The target was ribosomal protein S18-alanine N-acetyltransferase from Lapidilactobacillus.

Target sequence: MLNKFKSFFQPTVKEKVSVDQFNAADLDHQGVTYQLRRLRSADLDQLMAIQRDVYQGQAPWNRLVFLNEVNKRDRHLYVGLFTPADELIGFIGAWYNDLELHITNVAIRQRWQNSGLGKQLMLFMINQARQANCSIVTLEAKVSNAQAQHLYHQLGFVDRKIKKNYYTADHEDAVSMALLLVD

Starting minibinder: MKTYAEHLAEFKKAYATMSAQEFSDYLNRVAEEHLGDITDFDEDVDPENADFVRALKEAIDLLIELIPPPV

Backbone model:
């Protein structure tokens, strides 16, 4: 019980900071030390390239949208995952308020997928929601994306509802999922 | 020179009448026309463009609600 609680509620990040003030932290995974850093305008070229890599040449958010989002400092957190060689290989983004943290983006370059790094980004953001005293973490996933849904279920997310035609360009439904942050 | 309110009204009219893709293309075009190639709003904005940039940021927030990325 105690070890399970420690593991569940305290995923290890080398440095904890206020969510609005988050800048950088180390992420140790399978013998490699990655760095999590708040994304900046200088990261936009690599961030756009990740979107094209992950989404079959498409970019759901264009450069203008990301420029605006990474420049928001309050109530928004966009974090990049960097290798020891300083290569941006993934990112996760969210907005939050006093009750809820909503994950808007998570992506890992295809070469780096299926190595547990997506789970680590999710655990990082869930910990940020706890530090912000949120009661709930929320997201939407495509109904067709069974791999992502499986990961989110393993993390304790539960299905809430189907949002019909949520992805209007694809005419695809979303499943709305939530993780309750109870002690 | 247009005010913040005049810029915002134009953006809201476009938002109300355009599809999500059309609105996205519109905002990118007007940003390029007014600001050129931008690498950072804070570094590339001068005082004569401040009202435009302020209104544009609000319009981008409207666009985000229409274009959810997959998670």
């Amino acid at each position: 019980m105690l070890n399970k609680f420690k593991s569940f509620f305290q995923p290890t990040v080398k440095e904890k900071v206020s969510v609005d003030q988050f800048n950088a932290a180390d992420l140790d995974h399978q013998g490699v030390t990655y760095q999590l850093r708040r994304l900046r305008s200088a990261d936009l070229d690599q961030l756009m390239a990740i979107q094209r890599d992950v989404y079959q040449g498409q970019a759901p958010w264009n450069r203008l949208v990301f420029l605006n989002e990474v420049n928001k400092r309050d109530r928004h957190l966009y974090v990049g995952l960097f290798t020891p060689a300083d290569e941006l290989i993934g990112f996760i983004g969210a907005w939050y308020n006093d009750l809820e943290l909503h994950i808007t983006n998570v992506a890992i370059r295809q070469r780096w997928q299926n190595s547990g790094l997506g789970k680590q980004l999710m655990l990082f953001m869930i910990n940020q929601a706890r530090q912000a005293n949120c009661s709930i973490v929320t997201l939407e996933a495509k109904v067709s994306n069974a791999q992502a849904q499986h990961l989110y279920h393993q993390l304790g997310f539960v299905d809430r509802k189907i949002k019909k035609n949520y992805y209007t360009a694809d005419h695809e439904d979303a499943v709305s999922m939530a993780l309750l942050l109870v002690d | 020179m247009k005010t913040y309110a005049e810029h915002l009204a134009e953006f809201k009219k476009a938002y109300a009448t355009m599809s999500a893709q059309e609105f996205s293309d519109y905002l990118n075009r007007v940003a390029e026309e007014h600001l050129g190639d931008i690498t950072d709003f804070d570094e590339d904005v001068d005082p004569e463009n401040a009202d435009f940039v302020r209104a544009l940021k609000e319009a981008i927030d409207l666009l985000i609600e229409l274009i959810p990325p997959p998670v």

Every structure here was modelled, and every binding outcome was predicted from the modelled interface rather than measured.

## Mutant 1: Asn28

Tryptophan in place of the binder's Asn28 was predicted to weaken binding. On helix 2, the indole kept asparagine's contact with target Leu64 and reached Arg63, but contacts with target Trp61, Val106 and Lys142 were lost elsewhere. Its bulk may have shifted the binder.

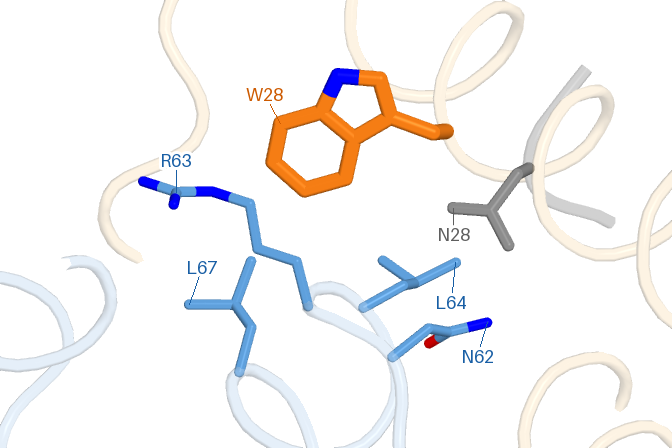
Tryptophan (orange) in place of Asn28 (gray), with target Arg63 and Leu64 (blue). Dashes in these pictures mark polar contacts in a single prediction; a bond that most other predictions lack is treated as absent in the text.

## Mutant 2: Asp40, Asp61, Ile64

With valine in place of Asp40, tryptophan in place of Asp61 and leucine in place of Ile64, predicted binding weakened sharply. No reliable pose emerged. Removing the aspartates, which had hydrogen-bonded to target Ser41 and Asn68 and paired with its Lys72, was one plausible cost.

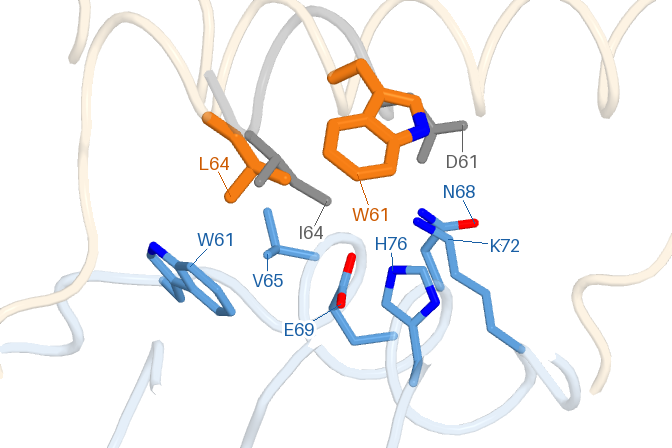
Leucine and tryptophan in place of Ile64 and Asp61, with target Trp61, Asn68 and Lys72.

## Mutant 3: Asp40, Ile64

Phenylalanine in place of Asp40 and valine in place of Ile64 yielded a binder expected to grip less firmly than the incumbent, still the starting design. The loop lost its hydrogen bond to target Ser41, while on helix 3 the shorter valine only grazed target Trp61, Val65 and Glu69. Either loss could have mattered.

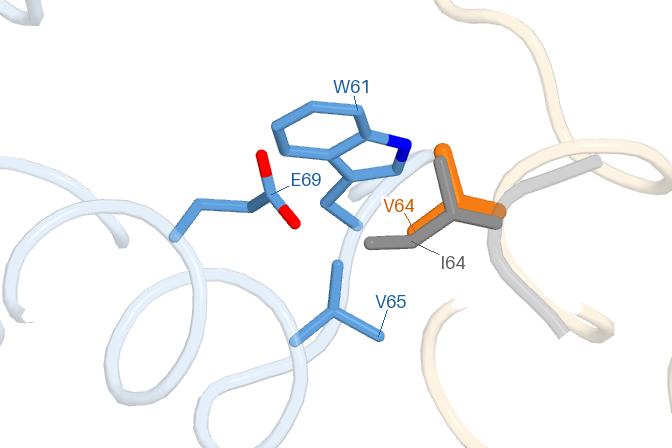
Valine in place of Ile64, with target Trp61, Val65 and Glu69.

## Mutant 4: Thr39

Against the incumbent, the mutant with aspartate in place of Thr39 was predicted to bind better. The loop threonine had scarcely reached the target, whereas the carboxylate formed a salt bridge with target Arg63, the likely source of the gain. Asp39 was carried forward.

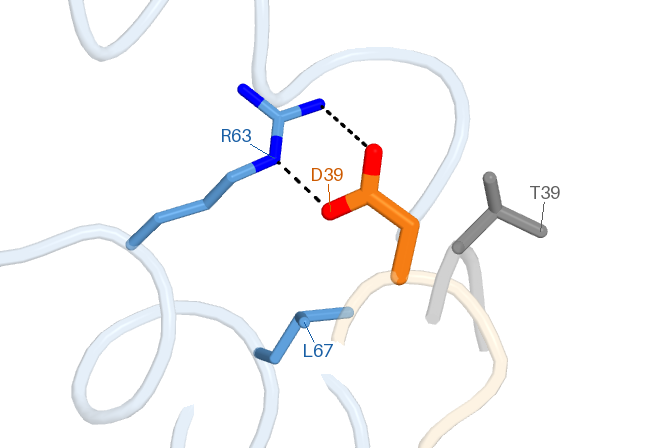
Aspartate in place of Thr39, with target Arg63 and Leu67.

## Mutant 5: Phe41, Asp61, Pro70

Tyrosine in place of Phe41, serine in place of Asp61 and lysine in place of Pro70 were predicted to weaken binding greatly. The original residues had respectively covered target Leu64 and Leu67, paired with its Lys72 and rested on its Tyr55. The mutant could not be placed reliably, leaving the cause unresolved.

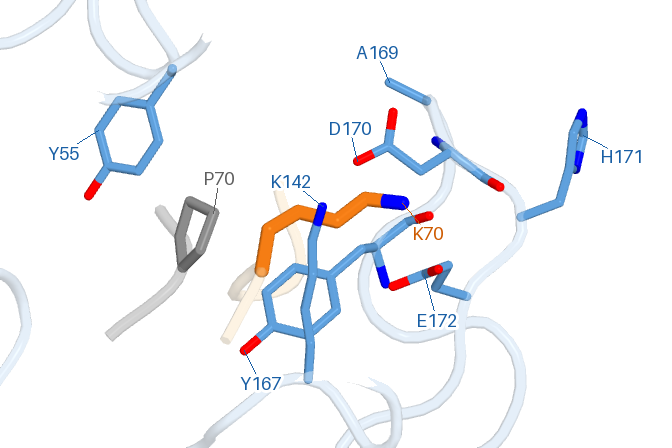
Lysine in place of Pro70, overlaid on the incumbent's pose, with target Tyr55, Lys142 and Tyr167.

## Mutant 6: Ala31, Val71

With serine in place of Ala31 and isoleucine in place of Val71, modelled binding weakened. Alanine had packed against target Leu64, a nonpolar partner that the polar serine hardly met. The terminal isoleucine kept target Val106 and gained Ile103, but lost Thr104, Leu139 and a backbone hydrogen bond with Tyr152.

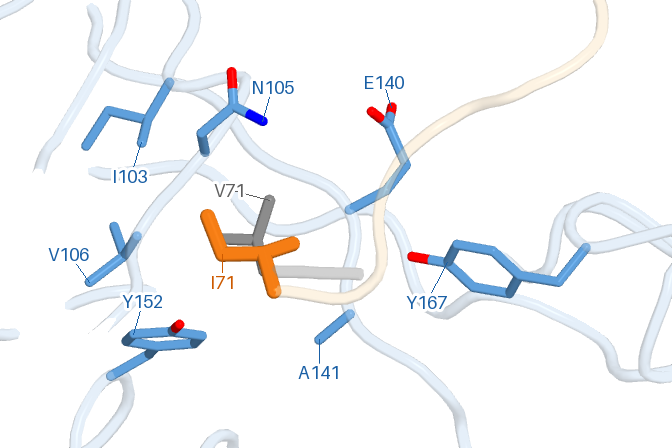
Isoleucine in place of Val71, with target Ile103, Val106 and Tyr152.

## Mutant 7: Asn28, Phe41

Histidine in place of both Asn28 and Phe41 gave a looser predicted grip. Binder position 28 still touched target Leu64, but loop position 41 lost its hold on target Leu64, Leu67 and Asn68. This leucine-rich patch probably suited phenylalanine better than a smaller, polar ring.

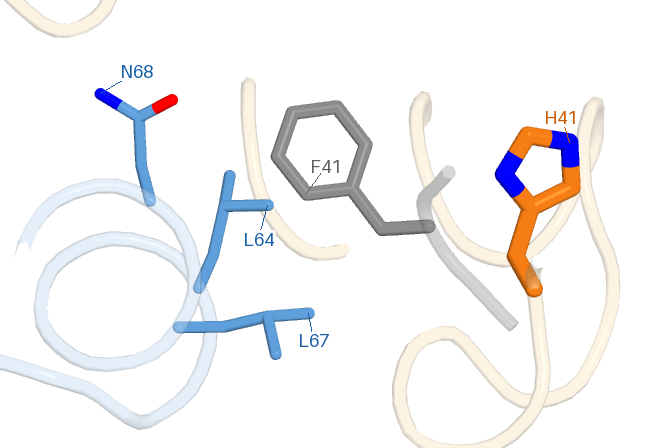
Histidine in place of Phe41, with target Leu64, Leu67 and Asn68.

## Mutant 8: Pro70

Relative to the incumbent, tryptophan in place of Pro70 gave worse computed binding. It retained proline's contacts and added target Tyr167, but the binder's neighbouring Val71 lost target Leu139 and its bond with Tyr152. The large ring may have displaced the tail's tip.

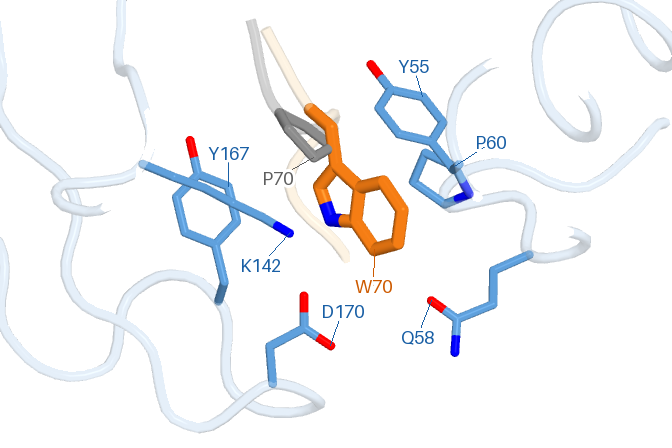
Tryptophan in place of Pro70, with target Tyr55, Pro60, Lys142 and Tyr167.

## Mutant 9: Leu66, Val71

Alanine in place of Leu66 and leucine in place of Val71 were expected to weaken binding severely. Helix 3 lost a glancing contact with target Thr168, and the terminal residue exchanged target Thr104, Val106, Leu139 and Tyr152 for Ala141 alone. Leucine perhaps fitted that pocket poorly, although the alanine could also have been responsible.

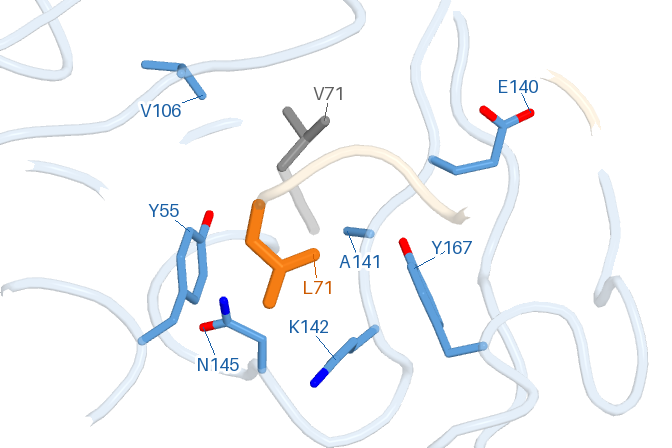
Leucine in place of Val71, with target Val106 and Ala141.

## Mutant 10: Asp39, Ile60, Ile64

With leucine in place of each of Asp39, Ile60 and Ile64, predicted binding fell steeply. The salt bridge to target Arg63 vanished with the charge, both helix 3 positions lost target Val65, and the tail lost its bond with target Tyr152.

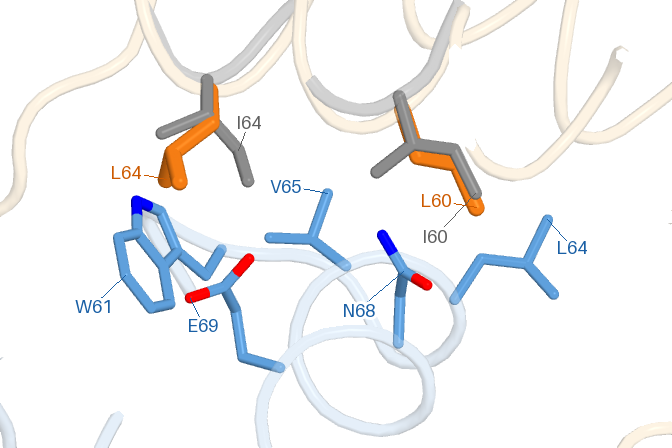
Leucines in place of Ile60 and Ile64, with target Trp61, Val65 and Asn68.

## Mutant 11: Ile60, Ile64, Val71

Leucine in place of Ile60, alanine in place of Ile64 and isoleucine in place of Val71 yielded a binder predicted to grip more firmly. Ala64 gave up target Val65 and Glu69 but gained a backbone hydrogen bond with Trp61. The binder's Ile71 settled against target Ile103, Asn105 and Val106, keeping the Tyr152 bond.

The mutations at 60 and 71 had each appeared in a losing mutant, so context seemed to matter; perhaps the small alanine let helix 3 sit closer. All three were carried forward.

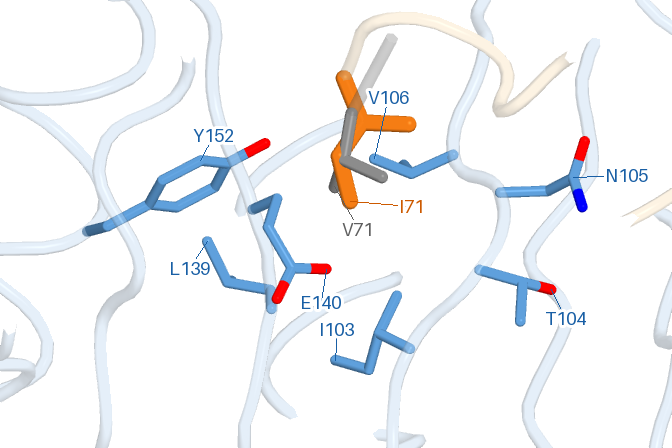
Isoleucine in place of Val71, with target Ile103, Asn105, Val106 and Tyr152.

## Mutant 12: Leu66

Against the new incumbent, valine in place of Leu66 gave far worse predicted binding. Leucine had only brushed target Thr168, so its own contacts explained little. Valine, being β-branched, may have distorted helix 3, consistent with the loss of backbone hydrogen bonds with target Trp61 and Tyr152.

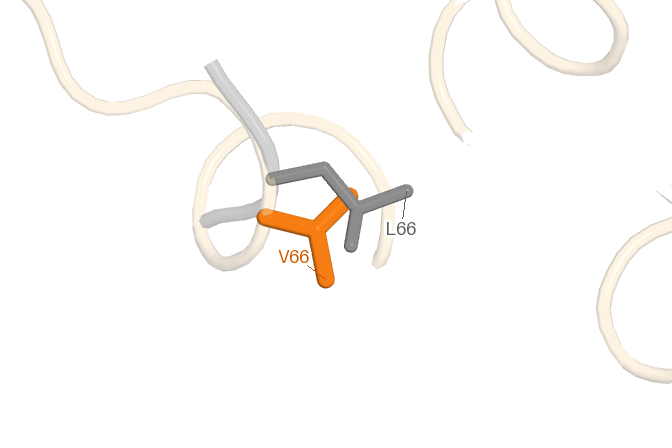
Valine in place of Leu66, with no target residue near enough to draw.

## Mutant 13: Ile71

Methionine in place of Ile71 was predicted to leave binding about unchanged. The flexible chain kept isoleucine's packing and added target Leu139, while new backbone hydrogen bonds with target Lys142 and Asn145 perhaps offset the one lost with Tyr152. Isoleucine stayed.

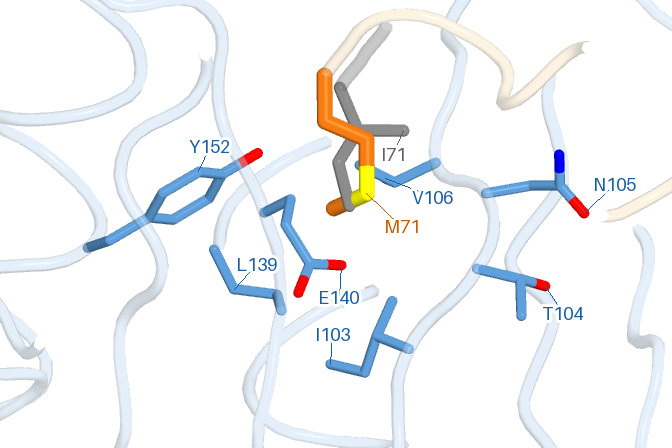
Methionine in place of Ile71, with target Ile103, Val106 and Leu139.

## Mutant 14: Ile38, Ile67

With valine in place of Ile38 and phenylalanine in place of Ile67, modelled binding improved. Both loop positions lost packing, against target Leu64 and Trp61 respectively, although Phe67 kept the backbone hydrogen bond with the latter. The benefit may have been indirect, since the binder's Lys57 gained packing and a backbone hydrogen bond with target Asn68. Both mutations were retained.

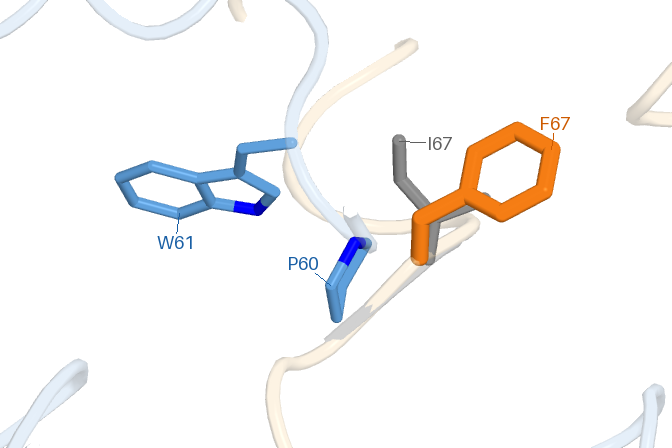
Phenylalanine in place of Ile67, with target Pro60 and Trp61.

## Mutant 15: Val38, Leu60, Leu63

Alanine in place of Val38, methionine in place of Leu60 and phenylalanine in place of Leu63 produced a much weaker predicted grip. They added packing against target Leu64, Val65 and Trp61 respectively, yet the binder's Lys57 and Ala64 lost their hydrogen bonds with the target. The bulkier side chains may have pushed helix 3 out of position.

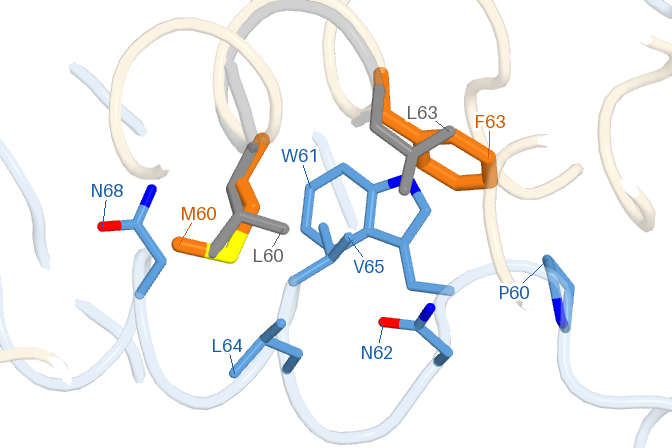
Methionine and phenylalanine in place of Leu60 and Leu63, with target Trp61, Val65 and Asn68.

## What the target wanted

The best design was mutant 14, predicted to bind far better than the start. It carried Val38, Asp39, Leu60, Ala64, Phe67 and Ile71.

Final sequence: MKTYAEHLAEFKKAYATMSAQEFSDYLNRVAEEHLGDVDDFDEDVDPENADFVRALKEALDLLAELFPPPI

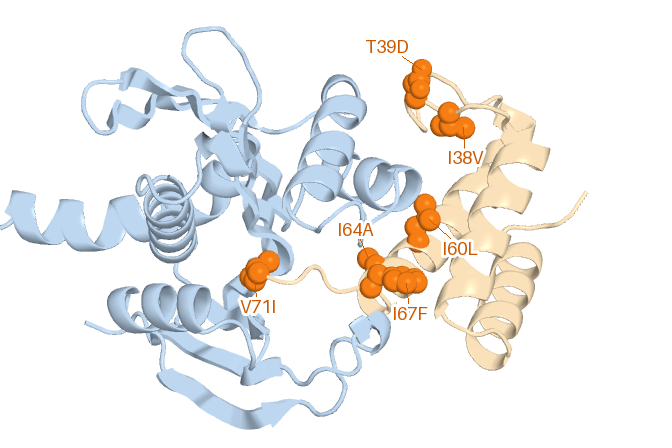
The final complex, with the target pale blue, the binder pale orange and the mutated side chains as orange spheres.

The predictions favored a binder with a carboxylate at 39 facing target Arg63, and a nonpolar ring at 41 covering target Leu64 and Leu67. On helix 3, the favored combination set leucines at 60 and 63 against target Leu64 and Val65, aspartate at 61 beside target Asn68 and Lys72, and a small residue at 64 against target Trp61. In the tail, prolines 68 to 70 lay against the target's aromatic rings, and isoleucine or methionine at 71 filled the pocket around target Ile103 and Val106.

The predictions disfavored tryptophan at binder positions 28 and 70 and valine at 66. Less certainly, because other mutations accompanied them, they disfavored polar replacements at 31 and 41, removal of the interface aspartates, leucine at 71, and extra bulk at 60 and 63. Added packing was generally a poor trade when it cost backbone hydrogen bonds that nothing replaced.